Minibinder variants against a HIT domain-containing protein

The target was a HIT domain-containing protein from the Microgenomates group.

Target sequence: MEDNCIFCKIVKNEIPSYKVYEDDLFLAFLDIKPLNPGNSLLIPKDHYRWVYEVPNFGAYWQVAQKIALATIKSLNADSISFVTLGHDVPHAHIRIIPRFQNDSHADSIDFKATQEINSDQMAKIAQKTALQIIN

Starting binder sequence: MTEQEKVDLLYPIFKDSFAEILRSPGKDRKSLMRIYLDNARQWMKEQGLAESHLEEMVRELEAAQ

Folding the sequences together gives this model.
Amino acid sequence: MEDNCIFCKIVKNEIPSYKVYEDDLFLAFLDIKPLNPGNSLLIPKDHYRWVYEVPNFGAYWQVAQKIALATIKSLNADSISFVTLGHDVPHAHIRIIPRFQNDSHADSIDFKATQEINSDQMAKIAQKTALQIIN
Amino acid sequence: MTEQEKVDLLYPIFKDSFAEILRSPGKDRKSLMRIYLDNARQWMKEQGLAESHLEEMVRELEAAQ
């Protein structure tokens, strides 16, 4: 399959992103159409179609946990919603969505209720969250 | 805003992060520095600033250590 995947391009630094985590296997970056401030996407660097196809499945979710805990601290969020829909971009991704009291998502997630967050704030969030992930 | 005004706004945001990265354990420092540089580069692109501003900022921060 070709390198038509936008997430593969992000891994190759062909498309820029605000990164919060990187190791040899995984990359996490802020969603440019975030559902709440600090909403990130955690992807394998190798191209797999679905989350359950990632060979290091346990390690994948351990990284998701690290990012979630760091995001709670950096954003002072009440909780995290993990979502694995995956129909929009055909590359495995975990959505890590900070939740706040009375946010626009109520008892669920409204995937169309995106927020515009300016680049200064995006950069600050990414830097703060990445530094919280130490360990 | 002028280019210099944008650079002046940027510098405090990244200065504290750079110092914290240099104080981090060696195992984390390389990954954090790569993340820091990628994020700074992205921000500068969105401001219409040349990447040479990032190189100057890093040199100044390294020299100040």
């Amino acid at each position: 399959m070709e390198d038509n995947c936008i997430f593969c391009k992000i891994v190759k630094n062909e498309i820029p992103s605000y990164k919060v985590y990187e190791d040899d296997l995984f990359l996490a970056f802020l969603d440019i159409k975030p559902l709440n401030p600090g909403n990130s996407l955690l992807i394998p660097k190798d191209h797999y179609r679905w989350v359950y196809e990632v060979p290091n499945f346990g390690a994948y979710w351990q990284v998701a946990q690290k990012i979630a805990l760091a995001t709670i601290k950096s954003l002072n969020a009440d909780s995290i919603s993990f979502v694995t829909l995956g129909h929009d971009v055909p590359h495995a991704h975990i959505r890590i969505i900070p939740r706040f009291q009375n946010d626009s998502h109520a008892d669920s997630i409204d995937f169309k209720a995106t927020q515009e967050i300016n680049s200064d704030q995006m950069a600050k969030i990414a830097q703060k969250t990445a530094l919280q992930i130490i360990n | 805003m002028t280019e210099q005004e944008k650079v002046d706004l940027l510098y405090p945001i990244f200065k504290d992060s750079f110092a914290e990265i240099l104080r981090s354990p060696g195992k984390d420092r390389k990954s954090l520095m790569r993340i820091y540089l990628d994020n700074a580069r992205q921000w500068m692109k969105e401001q219409g600033l040349a990447e040479s501003h990032l190189e100057e900022m890093v040199r100044e921060l390294e020299a100040a250590q």

All structures and binding outcomes here were predicted computationally, and none was measured.

The first variant put S17N into the starting design, which served as the initial reference, and in the predictions it appeared to compromise binding. Binder Ser17, on helix 1, had only grazed target Gln127 and Leu131. With asparagine the binder could not be placed reliably, so the contacts offered no explanation.

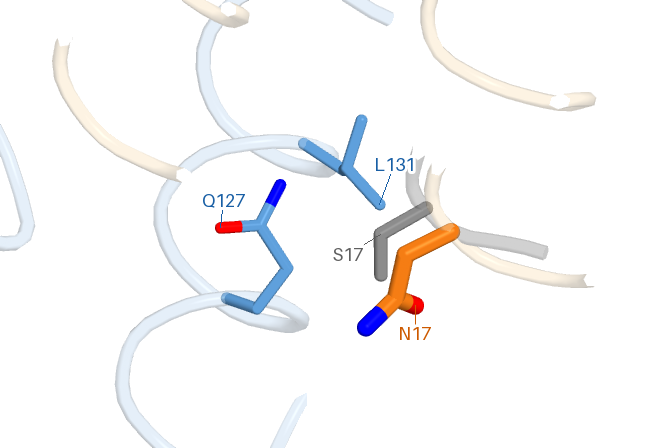
S17N beside target Gln127 and Leu131, with the old side chain gray, the new one orange and target residues blue. Here and below, any dashes link polar atoms that lie close in one sampled model; a bond that most other predictions lack is treated as absent in the text.

S17Y, at the same position, read as a probable loss in predicted affinity. This variant also lacked a dependable bound structure. Asparagine and tyrosine differ in chemistry but are both larger than serine, which suggested limited room at this site. Ser17 stayed.

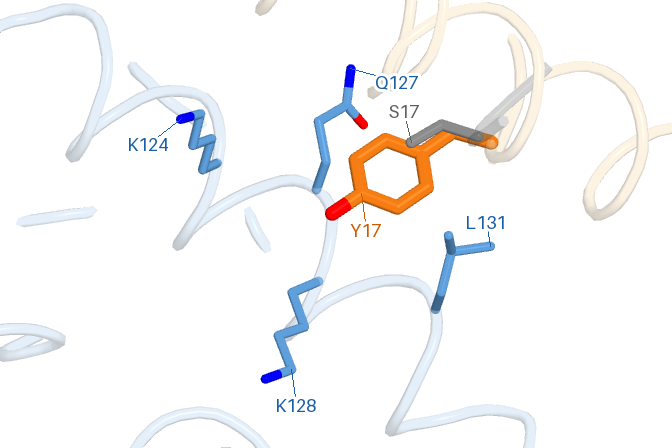
S17Y with target Lys124, Gln127, Lys128 and Leu131.

Under Q42V, computed affinity moved sharply upward. On binder helix 2, Gln42 had rested against target Pro16 and Tyr18, and valine kept both partners. A compact nonpolar side chain plausibly suited those two rings better than a flexible amide. Elsewhere, binder Tyr36 gained a backbone hydrogen bond to target Gln127. This variant became the reference.

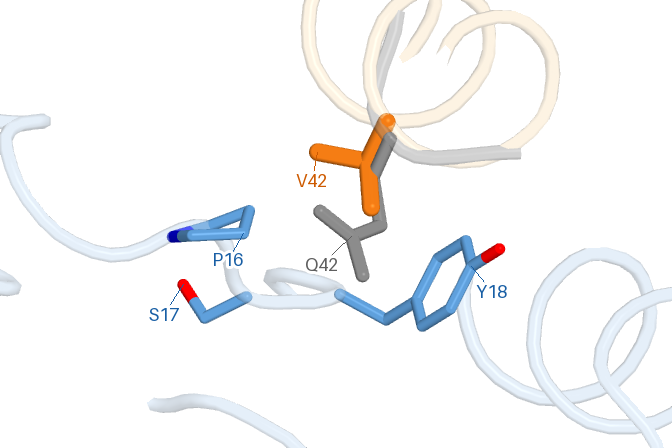
Q42V with target Pro16, Ser17 and Tyr18.

In the modelling, N39Y appeared to compromise binding severely. Binder Asn39, on helix 2, had lain against target Tyr18 and hydrogen-bonded to the backbone of target Lys19. No credible complex emerged with tyrosine, perhaps because a ring could not fit where the short amide approached the target's main chain. The mutation was dropped.

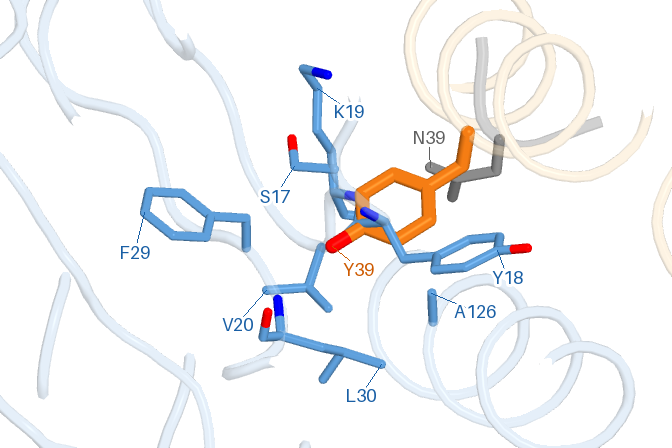
N39Y laid onto the reference pose, with target residues including Tyr18, Lys19, Phe29 and Ala126.

The prediction for E46K was a probable loss in affinity. Binder Glu46, on helix 2, had touched target Tyr18 and hydrogen-bonded to it, whereas lysine lay against target Ser119. Unlike glutamate, a charged lysine cannot accept a hydrogen bond from a tyrosine hydroxyl. Bonds from binder Tyr36 to target Gln127 and binder Gln47 to target Ser119 also disappeared, which may have added to the cost. The reference was unchanged.

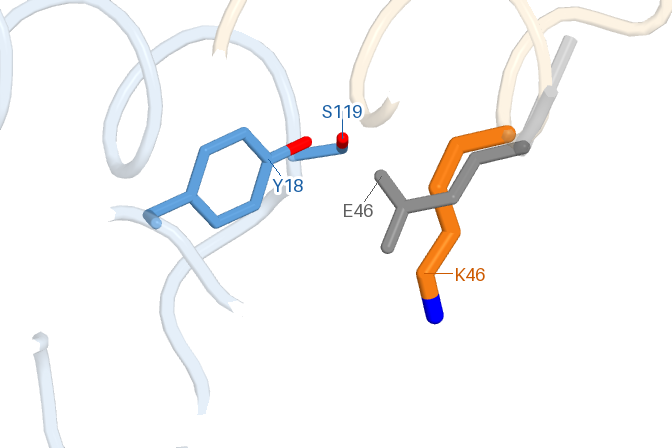
E46K with target Tyr18 and Ser119.

With W43S, modelled affinity fell steeply. Binder Trp43, on helix 2, had covered target Tyr18 and Ser119 while hydrogen-bonding to target Asp120. The serine variant gave no trustworthy binding mode, probably because so small a residue could replace neither the indole's broad surface nor its reach. Trp43 was retained.

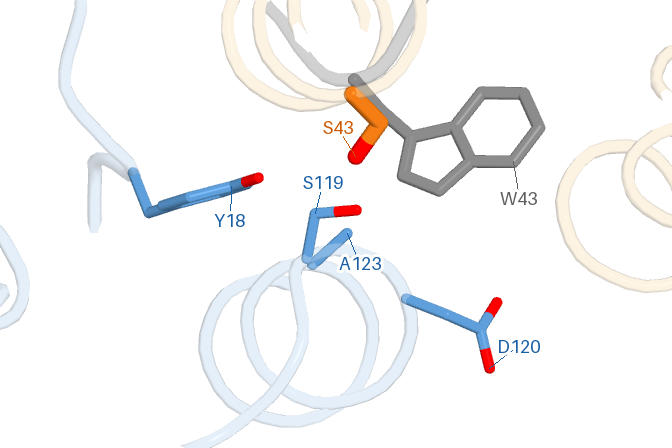
W43S with target Tyr18, Ser119, Asp120 and Ala123.

N39F appeared to weaken predicted binding greatly. Phenylalanine has no polar group to reproduce the bond from binder Asn39 to the backbone of target Lys19, and the binder's placement again became uncertain. The similar result with tyrosine pointed to the ring's bulk or the missing amide as the likely cause. Asn39 stayed.

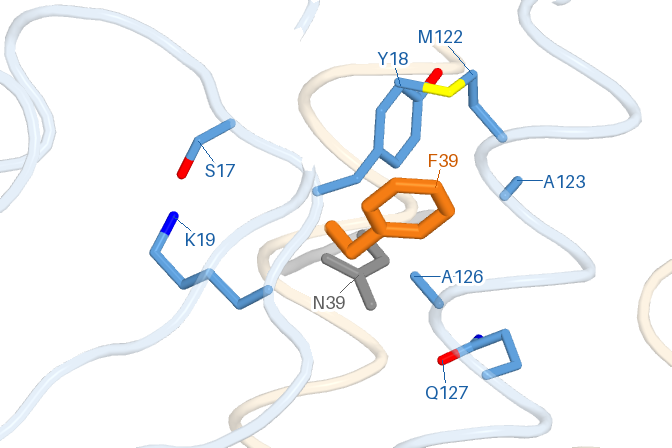
N39F laid onto the reference pose, with target residues including Tyr18, Lys19, Met122 and Ala126.

F14Y, S17H and D38E together read as a probable large loss in computed affinity. On binder helix 1, Tyr14 only brushed target Ala123 and Gln127, where Phe14 had fitted closely, and His17 pressed against Gln127, which serine had hardly reached. On helix 2, Glu38 still touched target Lys19 but lost the salt bridge made by Asp38 and sat near the like charge of target Glu22. No single mutation could be blamed, and none was kept.

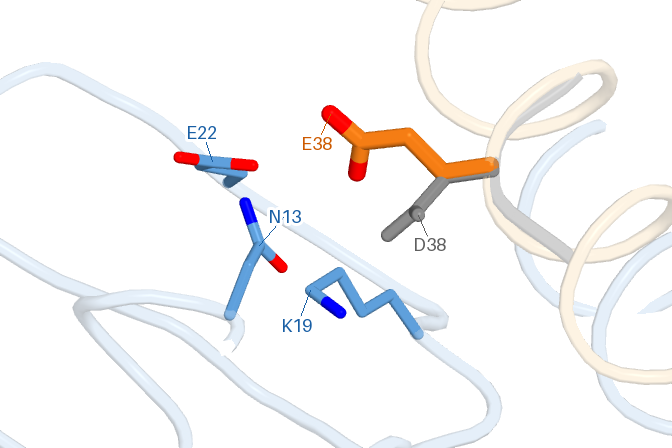
D38E with target Asn13, Lys19 and Glu22.

Under D38Q, predicted affinity moved downward. Binder Gln38 remained against target Lys19, but its neutral amide could not form aspartate's salt bridge. Added contact between binder Trp43 and target Asp120 did not compensate, suggesting that the charge pair was useful. The reference kept Asp38.

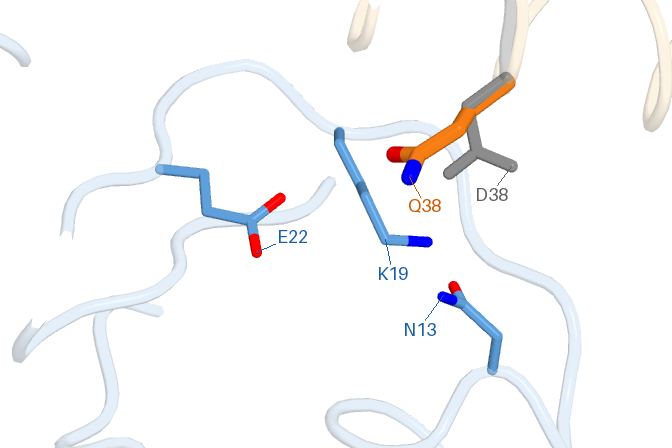
D38Q with target Asn13, Lys19 and Glu22.

According to the calculations, Y36S appeared to boost binding greatly. Binder Tyr36, on helix 2, had leaned on target Gln127 and made a backbone hydrogen bond to it. Serine hydrogen-bonded to the same glutamine, as binder Ser17 now did too, and binder Asn39 gained contact with target Lys19. Removing the ring may have let small polar groups settle around Gln127. This variant became the reference, carrying Q42V and Y36S.

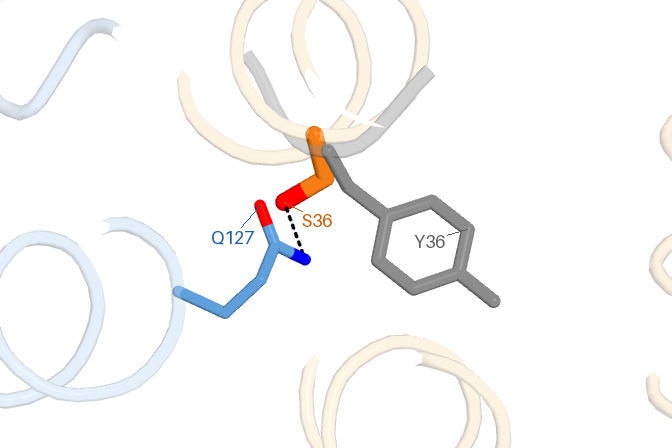
Y36S with target Gln127.

S17E probably brought a large loss in affinity, as modelled. Binder Glu17 lay against target Gln127 and Leu131 but lacked the hydrogen bond that serine had made to Gln127. As with the earlier replacements here, a larger side chain seemed a poor match for the site, and Ser17 was kept.

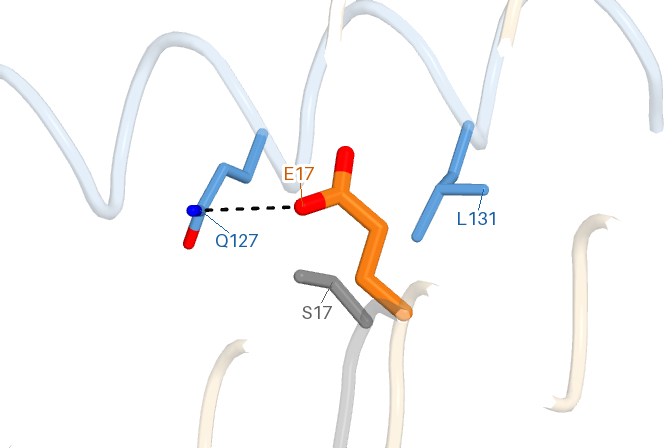
S17E with target Gln127 and Leu131.

Under D28E, S31R and E46K, all on binder helix 2, computed affinity moved upward. Asp28 had rested on target Ile134, while Glu28 only skimmed target Asn135. Ser31 had grazed target Glu22, and Arg31 reached loosely toward target Tyr21, Glu22, Ile133 and Asn135. Lys46 again traded the hydrogen bond to target Tyr18 for contact with target Ser119, and binder Leu32 lost contact with Ile134. These contacts did not explain the gain, and no one mutation could be credited, particularly as E46K alone had been unfavorable in an earlier background. All three entered the reference.

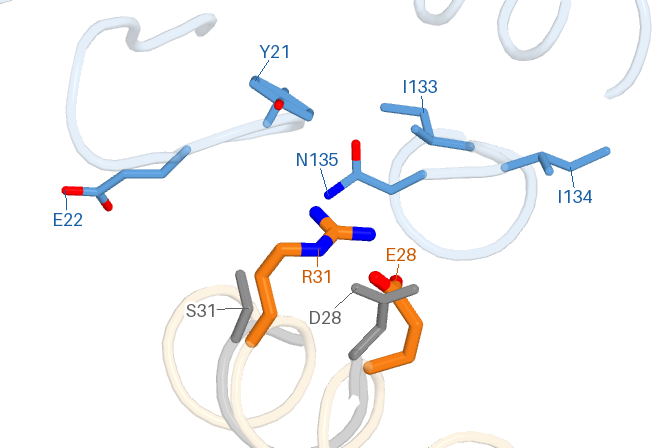
S31R and D28E with target Tyr21, Glu22, Ile133, Ile134 and Asn135.

W43F appeared to compromise predicted binding. Binder Phe43 touched target Tyr18 and Asp120 but gave up tryptophan's hydrogen bond to Asp120 and its contacts with target Ser119 and Ala123. Binder Ile13 picked up Ala123, while binder Ser17 lost its packing against target Gln127. An aromatic ring seemed to do part of the job, with the larger indole and its NH doing more. Trp43 stayed.

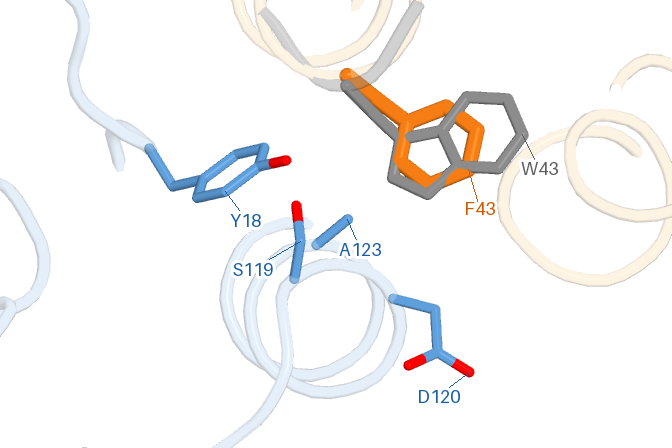
W43F with target Tyr18, Ser119, Asp120 and Ala123.

The computed result for I21F was a probable large loss in affinity. Both side chains, on binder helix 1, met target Leu131, but contacts shifted elsewhere. Binder Phe14, Ser17 and Asp38 lost their packing against target Ala123, Gln127 and Lys19, respectively, and Asp38 came near the like charge of target Glu22, although binder Ile13 gained Ala123. The bulkier ring may have nudged the whole binder out of position. Ile21 was retained.

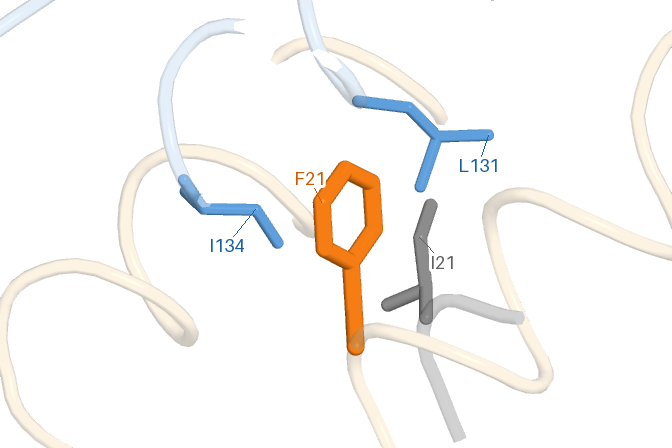
I21F with target Leu131 and Ile134.

With F14L, modelled affinity went down. Binder Phe14 had sat against target Ala123 and Gln127, whereas leucine made no lasting target contact, probably for lack of reach. Binder Ile13, Ser17 and Leu32 also lost their packing against target Asp120, Gln127 and Ala130, respectively. New contacts from binder Glu28 to target Asn135 and binder Arg31 to target Tyr21 did not make up the difference, so Phe14 stayed.

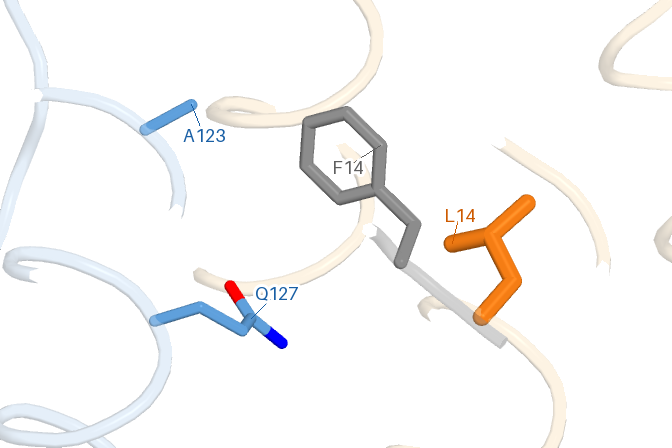
F14L with target Ala123 and Gln127.

In the predictions, E28L appeared to be neutral. Binder Glu28 had scarcely reached target Asn135, and leucine made similarly faint contact with target Ile133, consistent with a peripheral position. Binder Arg31 gained contact with target Tyr21 and a hydrogen bond to the backbone of Ile133, and binder Ser17 met target Leu131, without net benefit. The reference kept Glu28.

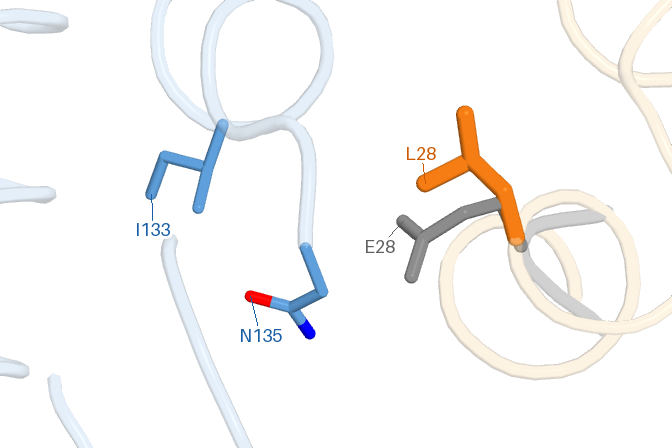
E28L with target Ile133 and Asn135.

N39Y, repeated on the current reference, read as a probable large loss in predicted affinity. Binder Asn39 by now lay against target Tyr18 and Lys19 and hydrogen-bonded to both the Lys19 backbone and target Gln127. Tyrosine left the complex poorly defined, presumably because it could not fit into that bridging role, and was discarded.

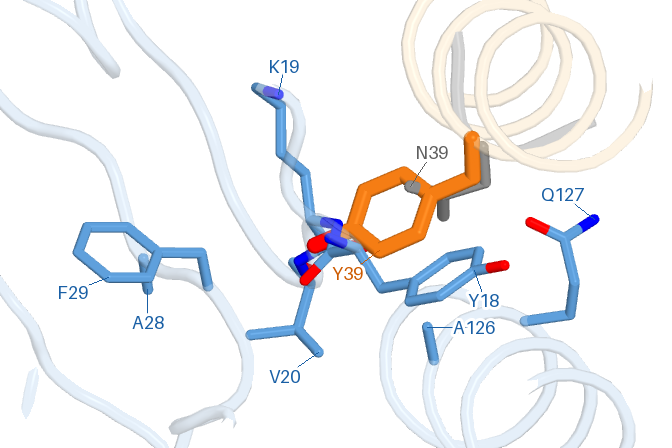
N39Y laid onto the reference pose, with target residues including Tyr18, Lys19, Ala126 and Gln127.

Under N39F, also repeated on this reference, computed affinity dropped sharply. The mutation removed the binder amide that had linked target Lys19 and Gln127, and no reliable bound arrangement was found. The intervening mutations had apparently made this site no more tolerant of a ring, and Asn39 remained.

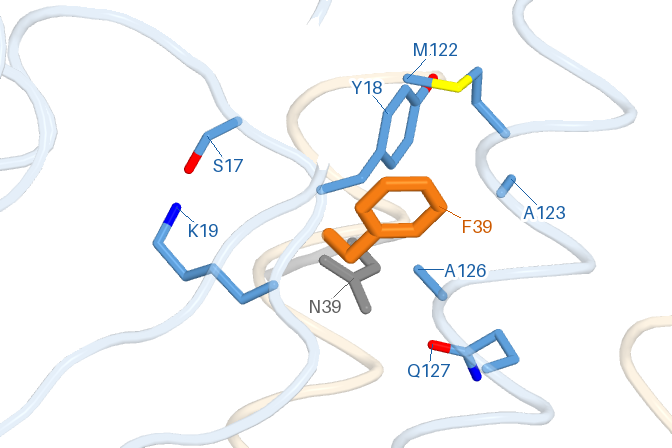
N39F laid onto the reference pose, with target residues including Tyr18, Lys19, Ala123 and Gln127.

P12E appeared to boost modelled binding. Binder Pro12, on helix 1, had made no consistent target contact, while glutamate formed a salt bridge with target Lys124. Binder Ile13 gained contact with target Ala123, and binder Ser17 shifted its packing from target Gln127 to Leu131 while keeping its hydrogen bond. The charge pair was a likely source of the gain, though replacing proline may also have steadied the helix. The mutation was kept.

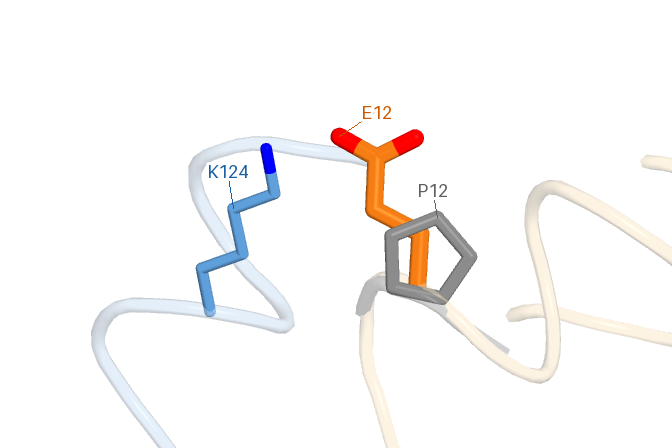
P12E with target Lys124.

That variant was the best overall, with a confidently modelled interface and far better predicted binding than the start. It carried P12E, D28E, S31R, Y36S, Q42V and E46K.

Final binder sequence: MTEQEKVDLLYEIFKDSFAEILRSPGKERKRLMRISLDNARVWMKKQGLAESHLEEMVRELEAAQ

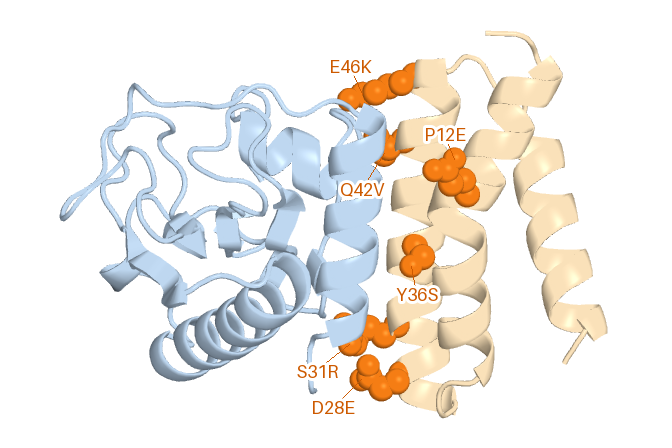
The whole final complex, with the target pale blue, the binder pale orange and the side chains that differ from the start as orange spheres.

Against this target, the predictions favored small polar binder residues around target Gln127: serines at positions 17 and 36, and an asparagine at 39 that also bonded to the backbone of target Lys19. Around target Tyr18 they favored a compact nonpolar valine at binder position 42 and a tryptophan at 43, which added a hydrogen bond to target Asp120. Binder Ile13, Phe14, Ile21 and Leu32 supplied nonpolar contact along the target helix from Asp120 to Leu131, and binder Ile35 covered target Lys19, Tyr21 and Glu22, though of these five positions only 14 and 21 were varied. Acidic side chains were favored opposite the lysines, with binder Glu12 facing target Lys124 and binder Asp38 facing target Lys19.

On the binder, the predictions disfavored aromatic rings at positions 21, 36 and 39, larger replacements for Ser17, smaller ones for Phe14 or Trp43, and loss of the charge at 38. Position 28 accepted glutamate or leucine about equally, while lysine at 46 was favored only as part of a combination.